Biochemist: The target is a LysR family transcriptional regulator from Bacillales.

Target sequence: MDIENMKAFVSVAELRSISAAAMKLNHLQSNMTAKIKKIEMYYNQELFIRNSKGVKLTKQGEKLYHQFKKILHLWEETENKMKKQDEKLRIGTMISVGGTEFSSALNKLYDTYPDLAVTLKTGSTEYIENQVLLGQIDVAYTIGSLNNKKIRYKEVGVE

Starting minibinder: MLTTEETLELALRLARRLRAAGITDAVLVVEVTDGGPPVIRVRFPDDADGEEIDAIVDRTERERR

The two are predicted to dock like this:
Amino acid sequence: MDIENMKAFVSVAELRSISAAAMKLNHLQSNMTAKIKKIEMYYNQELFIRNSKGVKLTKQGEKLYHQFKKILHLWEETENKMKKQDEKLRIGTMISVGGTEFSSALNKLYDTYPDLAVTLKTGSTEYIENQVLLGQIDVAYTIGSLNNKKIRYKEVGVE
Amino acid sequence: MLTTEETLELALRLARRLRAAGITDAVLVVEVTDGGPPVIRVRFPDDADGEEIDAIVDRTERERR
């Protein structure tokens, strides 16, 4: 069991497709299938279910997904500290939020933190909700409230 | 009271501090609404340490002022 196997598992879970994960990670699809099988054998558990629309996590697969996400996050933090890499901030926003306010905030951020790297993801409300639920972004900028019951919130600035 | 720009900047500072504190799966959600100021919400797992998150939020807001 190694980090590359964990990355493969997480990619397949998030993309719900072995072939899409293989393309994202520059791996052959057969290699991705073998990595998934190794993980299932290591834990002696079924972690994915295949259906007509792709691949889904089992209940045990969901538990493992959350744990692997934490491990991979700590791994990345460690490599960043040891390699002195620039900090990257992941921002998710809806396609319709291309207004001047968002652009102005980003420009001010770069004025304050000129070395800050930002990755921008755009998509529908449903896409952004999934990114928030999975912890795949650091900041979501939305129009209107996200109304997913699986997303629990704490409000900031409540007195 | 905060503009959208100020709210987004605060959320970005909070996100950086939460990551520096090792708080995983925390996401800052900046919601723009009709007729009201933008709202920041923090999404985190049920077992997250709410006191640590509150302390980081309070400190960050205090420094902005």

Structural biologist: All the structures and outcomes here are computed predictions, not measurements.

Biochemist: The first variant has Val30Gly and Arg43Trp. On the binder's first strand, Val30 rests against target Tyr141, and on its second, Arg43 touches target Val132, Ile151 and Tyr153. What happens?

Structural biologist: It is less likely to bind, by the model, so the starting design remains the parent, the one we build on. Gly30 keeps the backbone pairing with target Ala140 and Thr142 but has no side chain to cover Tyr141, a plausible cost. Trp43 trades target Val132 for Leu146.

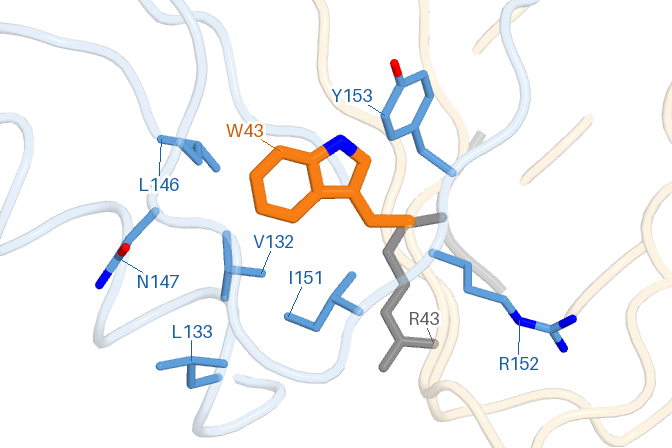
Arg43Trp, with the old side chain gray, the new one orange, and target residues including Leu146, Ile151 and Tyr153 blue. These views use one predicted model apiece and draw its polar contacts as dashes; the text counts only contacts that most of the models share.

Biochemist: What about Glu5Leu with Leu28Ala? Glu5, in the binder's first helix, touches target Glu101, Ser104 and Ala105 and forms a salt bridge with Lys108. Leu28, in the first strand, pairs its backbone with target Asp138 and Ala140.

Structural biologist: This is superior by the score and becomes the parent. Leu5 lies against target Ala105, Lys108 and Leu109, and binder Leu8 and Glu9 also reach that leucine. Ala28 keeps the pairing. Better nonpolar packing between the helices may help, though either mutation could be responsible.

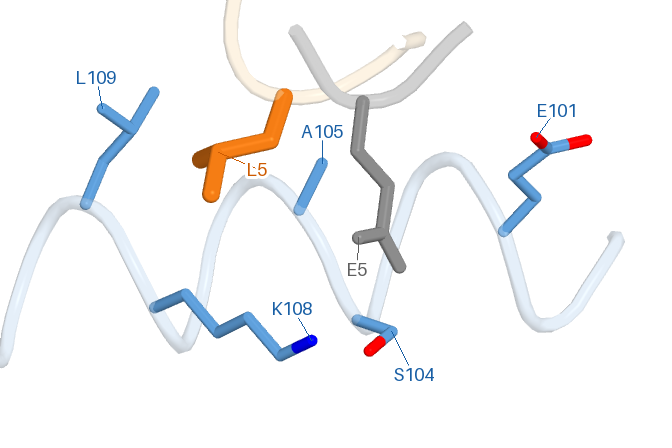
Glu5Leu beside target Ala105, Lys108 and Leu109.

Biochemist: Next come Leu5Ile, Leu12Val, Val27Met and Glu31Tyr. On the target, Leu5 has those three helix partners, Leu12 meets Leu89 and Ile91, Val27 meets Val132, Ile137 and Val139, and Glu31 hydrogen-bonds to Ser145.

Structural biologist: The model makes this far less likely to bind. Ile5 loses target Leu109, Val12 exchanges Ile91 for Leu109, Met27 exchanges Val139 for Asp138, and Tyr31 drops the hydrogen bond. The new shapes probably fit less closely, but I can't single one out.

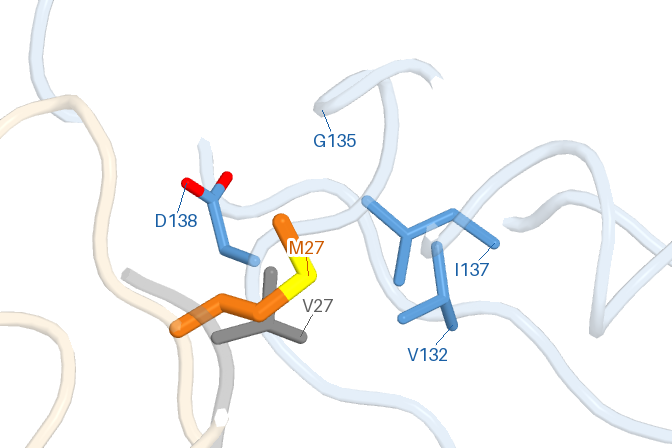
Val27Met near target Val132, Ile137 and Asp138, with the parent overlaid on the new pose.

Biochemist: And Val27Leu with Val57Arg? Binder Val27 occupies that nonpolar patch, while Val57, in the second helix, touches target Lys154 and Val156.

Structural biologist: Far inferior by the score. The binder cannot be placed reliably, so there are no new contacts to interpret. Arginine near target Lys154 could be repelled, but that is conjecture.

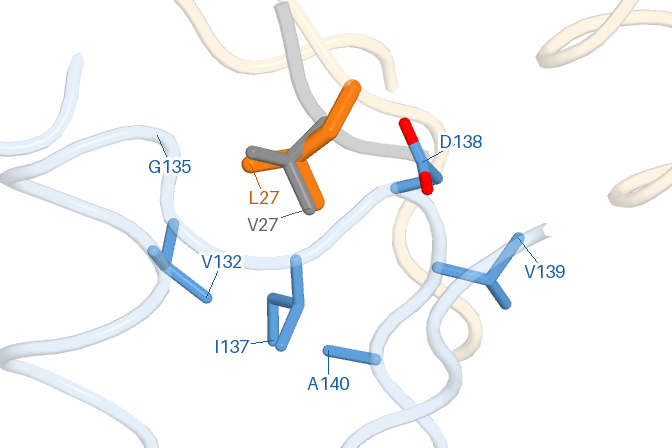
Val27Leu superimposed on the parent's pose, near target Val132, Ile137 and Val139.

Biochemist: Take Ala15Pro, Ala26Val, Ala28Lys and Arg41Gln. Binder Ala15 touches target Asp138, Ala26 grazes Ile137 and Asp138 from a loop, Ala28 pairs with the target strand, and Arg41 lies against target Tyr153 and Glu155.

Structural biologist: Binding is much less likely, by the model. The binder shifts, Lys28 gives up the strand pairing and reaches target Leu146, and Gln41 loses Glu155. The lost pairing may matter, as may proline's tendency to disrupt a helix.

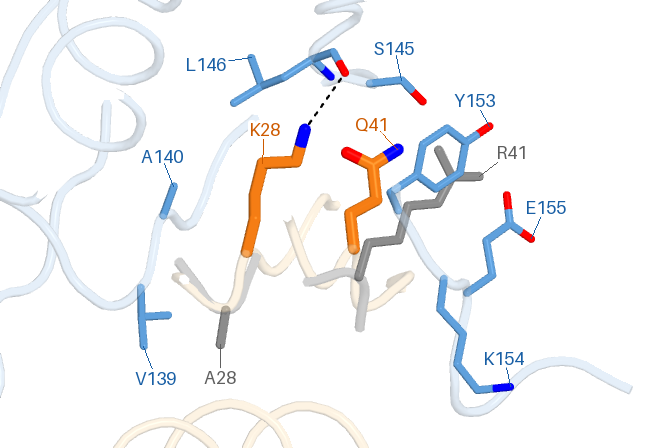
Arg41Gln and Ala28Lys with target Ala140, Leu146, Tyr153 and Glu155.

Biochemist: How do Ile40Arg and Arg65Asn fare? Ile40, on the second strand, both touches and backbone-pairs with target Val156. The binder's terminal Arg65 only brushes target Glu159.

Structural biologist: They leave it far inferior by the score. Arg40 retains target Val156 and adds a hydrogen bond to Gly157, while Asn65 has no lasting partner. Binder Leu8 and Glu9 lose target Leu109, but the local contacts don't explain so large a drop.

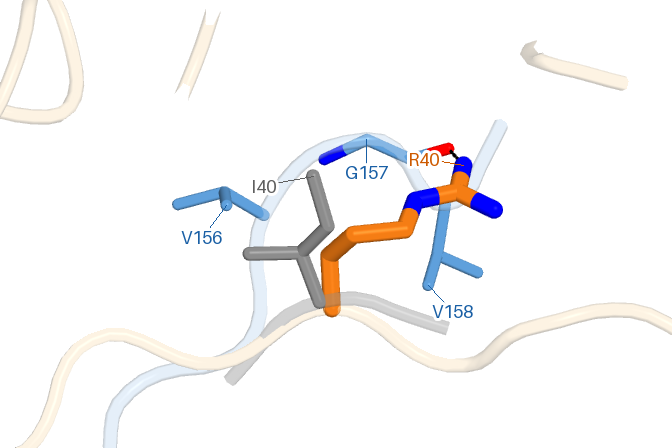
Ile40Arg beside target Val156, Gly157 and Val158.

Biochemist: Consider Glu9Asp, Arg19Met, Val30Gln and Asp46Tyr. Binder Glu9 hydrogen-bonds to target Tyr113, and Val30 covers Tyr141. Arg19, in the first helix, forms salt bridges with target Glu87 and Asp138, as loop residue Asp46 does with Arg152.

Structural biologist: This variant is far less likely to bind, by the model. Those positions lose their salt bridges, and the shorter Asp9 hardly reaches target Tyr113, although Gln30 keeps its strand pairing. Losing several polar links together is a likely cause.

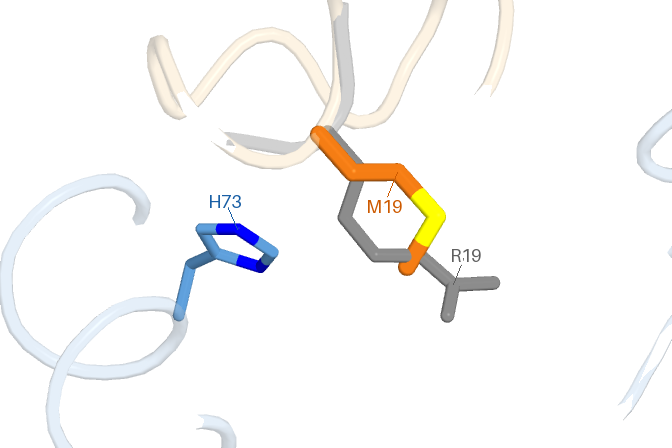
Arg19Met near target His73, with the parent overlaid on the new pose.

Biochemist: What of Leu2Tyr, Arg41Met, Arg43Tyr and Asp54Glu? Binder Leu2 touches target Val158, both arginines lie against Tyr153, and Asp54, in the second helix, forms a salt bridge with target Lys154.

Structural biologist: By the score, it is inferior. Met41 and Tyr43 still touch target Tyr153, but Tyr2 finds no stable contact, and Glu54 touches Lys154 without the salt bridge. Either loss might contribute; keeping a charge need not preserve its interaction.

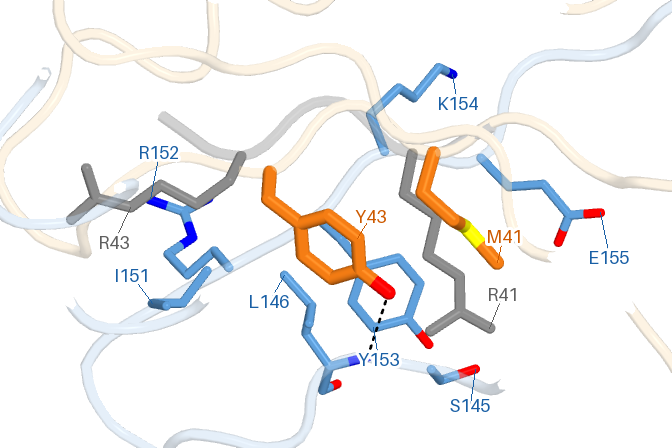
Arg43Tyr and Arg41Met with target Leu146, Ile151, Tyr153 and Glu155.

Biochemist: Suppose we have Leu5Lys and Ala28Asp, where Leu5 lies on the target helix and Ala28 pairs with target Asp138 and Ala140.

Structural biologist: Then binding is far less likely, by the model. Lys5 keeps leucine's partners, but Asp28 loses the backbone pairing and only skims the strand. An acid so near target Asp138 is probably unfavorable.

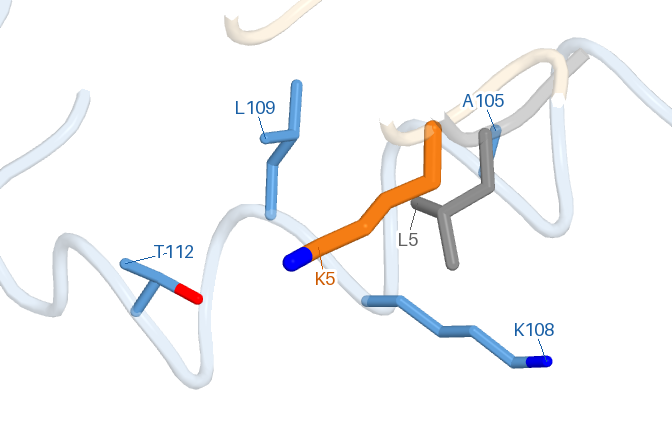
Leu5Lys beside target Ala105, Lys108 and Leu109.

Biochemist: Another variant combines Leu2Phe, Arg19Phe, Ala28Asp and Arg64Lys. In the parent, Leu2 touches target Val158, Arg19 bridges to Glu87 and Asp138, Ala28 pairs with the strand, and Arg64 grazes the target's tail.

Structural biologist: It comes out far inferior by the score, with no dependable placement of the binder. Both variants containing Asp28 fare badly, which makes it a suspect, though phenylalanine also cannot replace Arg19's polar bonds.

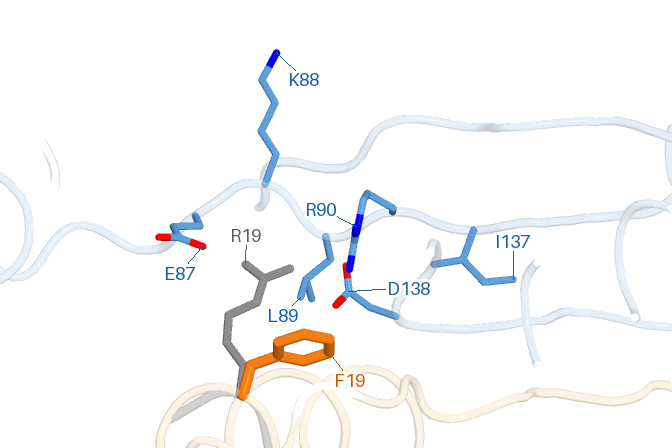
Arg19Phe superimposed on the parent's pose, near target Glu87, Arg90 and Asp138.

Biochemist: How about Arg19Gln with Glu61Phe? Besides its salt bridges, Arg19 sits near the target's similarly charged Arg90. Glu61, in the binder's second helix, touches target Val156 and hydrogen-bonds to Gly157's backbone.

Structural biologist: It is about as likely to bind, by the model, and the parent stays. Gln19 hydrogen-bonds to target Asp138, and Phe61 keeps the Val156 contact. Relief from repulsion by Arg90 may offset the lost bonds.

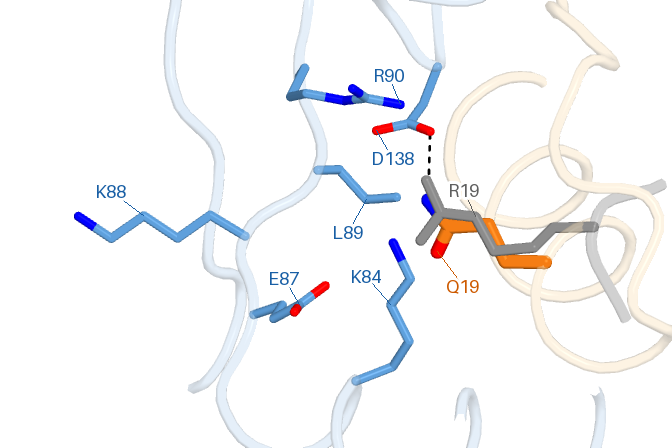
Arg19Gln among target Glu87, Arg90 and Asp138.

Biochemist: And Leu14Met with Val30Asn? Leu14 reaches from the first helix to target Val156, and Val30 rests on target Tyr141.

Structural biologist: That pair is inferior by the score. Both contacts persist, as does the strand pairing, so the cause is unclear. Polar asparagine may suit this strand less well than valine, and binder Glu9 also loses target Tyr113.

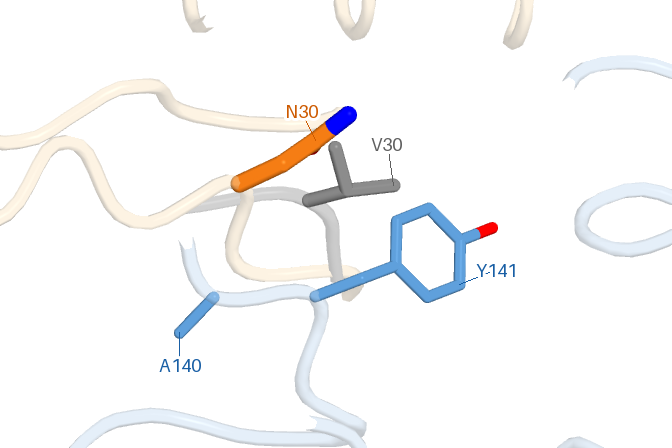
Val30Asn beside target Ala140 and Tyr141.

Biochemist: Now Leu5Glu, Leu12Phe, Phe44Trp and Gly50Ser. Binder Leu5 touches target Ala105, Lys108 and Leu109, and Leu12 touches Leu89 and Ile91. Phe44, on the second strand, lies against target Tyr153 and Lys154, while Gly50 has no regular partner.

Structural biologist: This one is more likely to bind, by the model, and all four mutations pass into the new parent. Phe12 spans target Glu87, Leu89, Leu109, Tyr113 and Leu116, and Trp44 adds packing against Arg152. The restored Glu5 hydrogen-bonds to target Ser104, while Ser50 stays unengaged. The larger aromatic rings plausibly fill the interface better, though neither is tested alone.

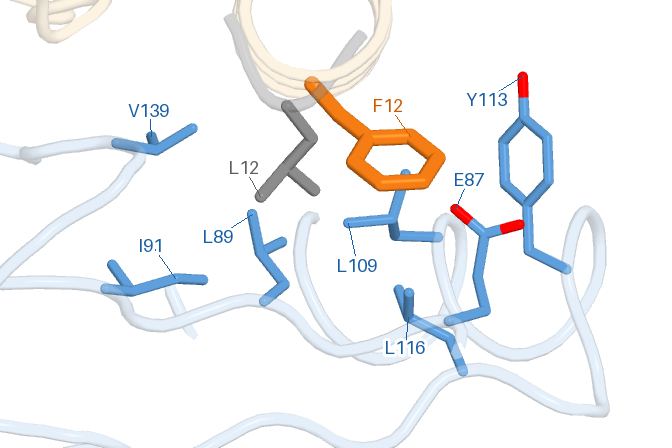
Leu12Phe among target Leu89, Leu109, Tyr113 and Leu116.

Biochemist: What do Val27Ser and Glu31Leu do? Val27 still sits against target Val132, Ile137 and Val139, and Glu31 hydrogen-bonds to target Ser145.

Structural biologist: They make the design inferior by the score. The binder moves, Ser27 replaces its nonpolar packing with a hydrogen bond to target Ile137's backbone, and Leu31 touches Ser145 without bonding. Each site probably prefers its original side chain's shape and polarity.

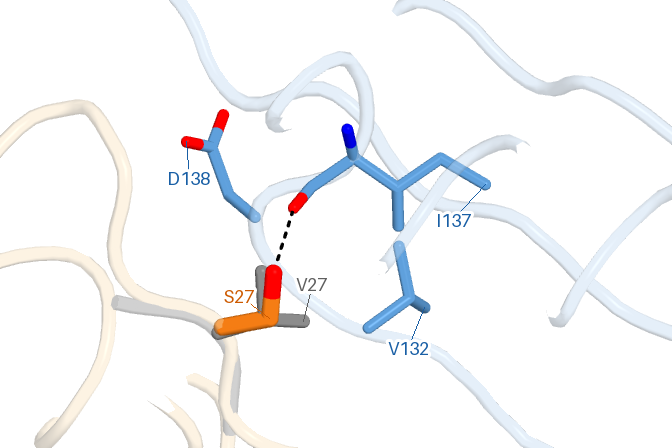
Val27Ser near target Val132, Ile137 and Asp138, with the parent overlaid on the new pose.

Biochemist: Then Ile40Leu and Glu61Gln? Both old residues touch target Val156, and Glu61 also bonds to Gly157.

Structural biologist: The score is essentially level, so the parent is retained. Leu40 preserves the packing and backbone pairing, while Gln61 keeps only target Val156. Again, the hydrogen bond to Gly157 looks dispensable.

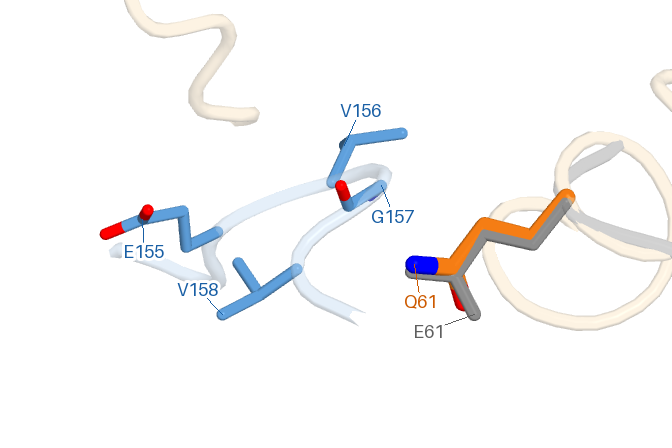
Glu61Gln near target Val156 and Gly157, with the parent overlaid on the new pose.

Biochemist: Here are Val42Phe, Pro45Arg, Asp58Glu and Arg65Glu. Binder Val42 backbone-pairs with target Lys154, and Pro45 touches Leu133. Asp58 and Arg65 just graze target Lys154 and Glu159, respectively.

Structural biologist: The result is much less likely to bind, by the model. Phe42 keeps its pairing, but Arg45 leaves target Leu133 and lies near the binder's own Arg16, and neither new glutamate holds a contact. Binder Ala28 also loses its pairing with target Asp138, suggesting a wider disturbance.

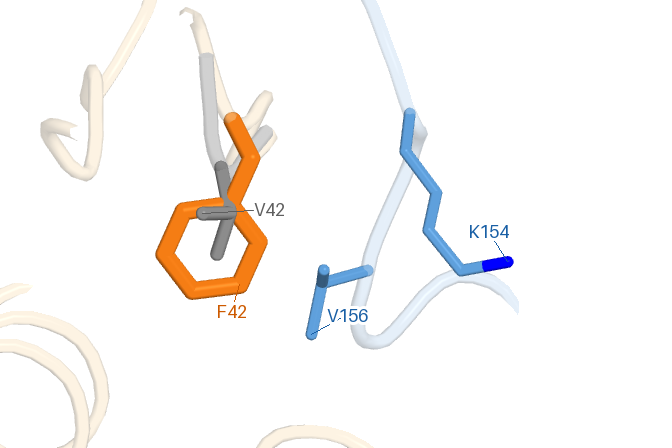
Val42Phe near target Lys154 and Val156, with the parent overlaid on the new pose.

Biochemist: What follows from Glu5Met, Leu10Glu, Ala11Tyr and Glu61Leu? Binder Glu5 bonds to target Ser104, Ala11 touches Val139, and Glu61 meets Val156 and Gly157. Leu10 has no consistent contact.

Structural biologist: A far inferior design, by the score. The binder shifts, with Met5 keeping only target Ala105, Leu61 only Val156, and Glu10 still unengaged. Tyr11 loses target Val139, perhaps because its ring cannot fit where alanine does.

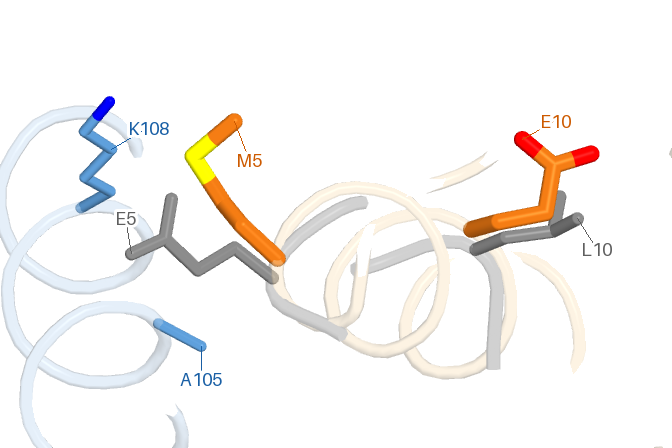
Glu5Met and Leu10Glu with target Ala105 and Lys108, the parent overlaid on the new pose.

Biochemist: How about Glu31Asp and Arg64Gln? Glu31 bonds to target Ser145, and Arg64 lightly brushes the target's tail.

Structural biologist: Binding becomes less likely, by the model. Asp31 bonds to target Gly144 instead, and neighboring binder Val32 loses its backbone pairing with that glycine. Gln64 touches target Val158. The shorter acid may unsettle the end of the strand.

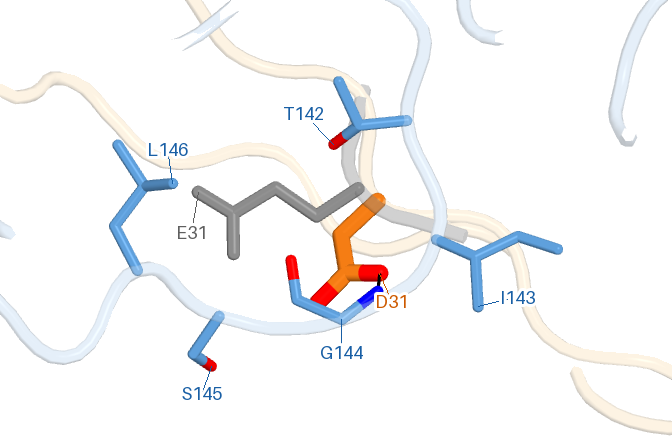
Glu31Asp beside target Ile143, Gly144 and Ser145.

Biochemist: And Arg13Gln with Arg16Ala, in the first helix? Arg13 scarcely reaches target Tyr113, while Arg16 forms a salt bridge with target Glu87.

Structural biologist: The variant is inferior by the score. The binder repositions, with Gln13 bonding to target Thr112 and Ala16 touching Tyr113. The missing salt bridge may have helped hold the helix in place.

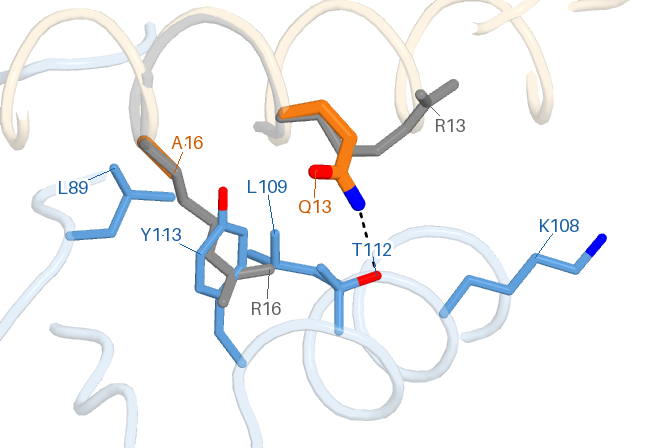
Arg16Ala and Arg13Gln near target Thr112 and Tyr113, with the parent overlaid on the new pose.

Biochemist: Which design is best overall?

Structural biologist: The one that differs from the start by Leu12Phe, Leu28Ala, Phe44Trp and Gly50Ser, with position 5 back at glutamate. It is far superior to the start by the score, and its interface is confidently predicted.

Final sequence: MLTTEETLELAFRLARRLRAAGITDAVAVVEVTDGGPPVIRVRWPDDADSEEIDAIVDRTERERR

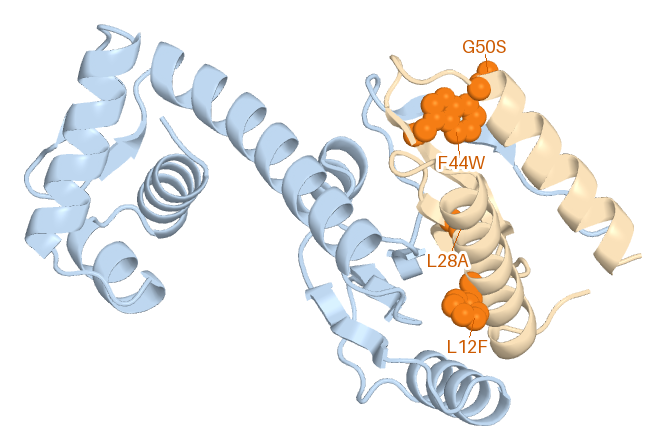
The final complex, with the target pale blue, the binder pale orange and side chains that differ from the start as orange spheres.

Biochemist: So what does this target want from a binder?

Structural biologist: The predictions favor two paired strands and a closely packed helix. Binder positions 28, 30 and 32 pair with the target backbone from Asp138 to Gly144, while 40, 42 and 44 pair with Val156, Lys154 and Arg152. The preferred binder side chains there are a small alanine at 28, valines at 27 and 30, a glutamate at 31 long enough to reach target Ser145, and a large aromatic at 44.

On the helix, they favor Phe12 in the nonpolar patch around target Leu89 and Leu109, a small residue at 11, Arg16 facing target Glu87, and arginine or glutamine at 19 to bond with target Asp138. Binder position 61 is fairly tolerant, and 40 accepts isoleucine or leucine.

They disfavor charge at binder position 28, arginine at 40, 45 or 57, glycine or polar residues at 30, and proline within the first helix. Because every variant combines mutations, each of these preferences remains an inference.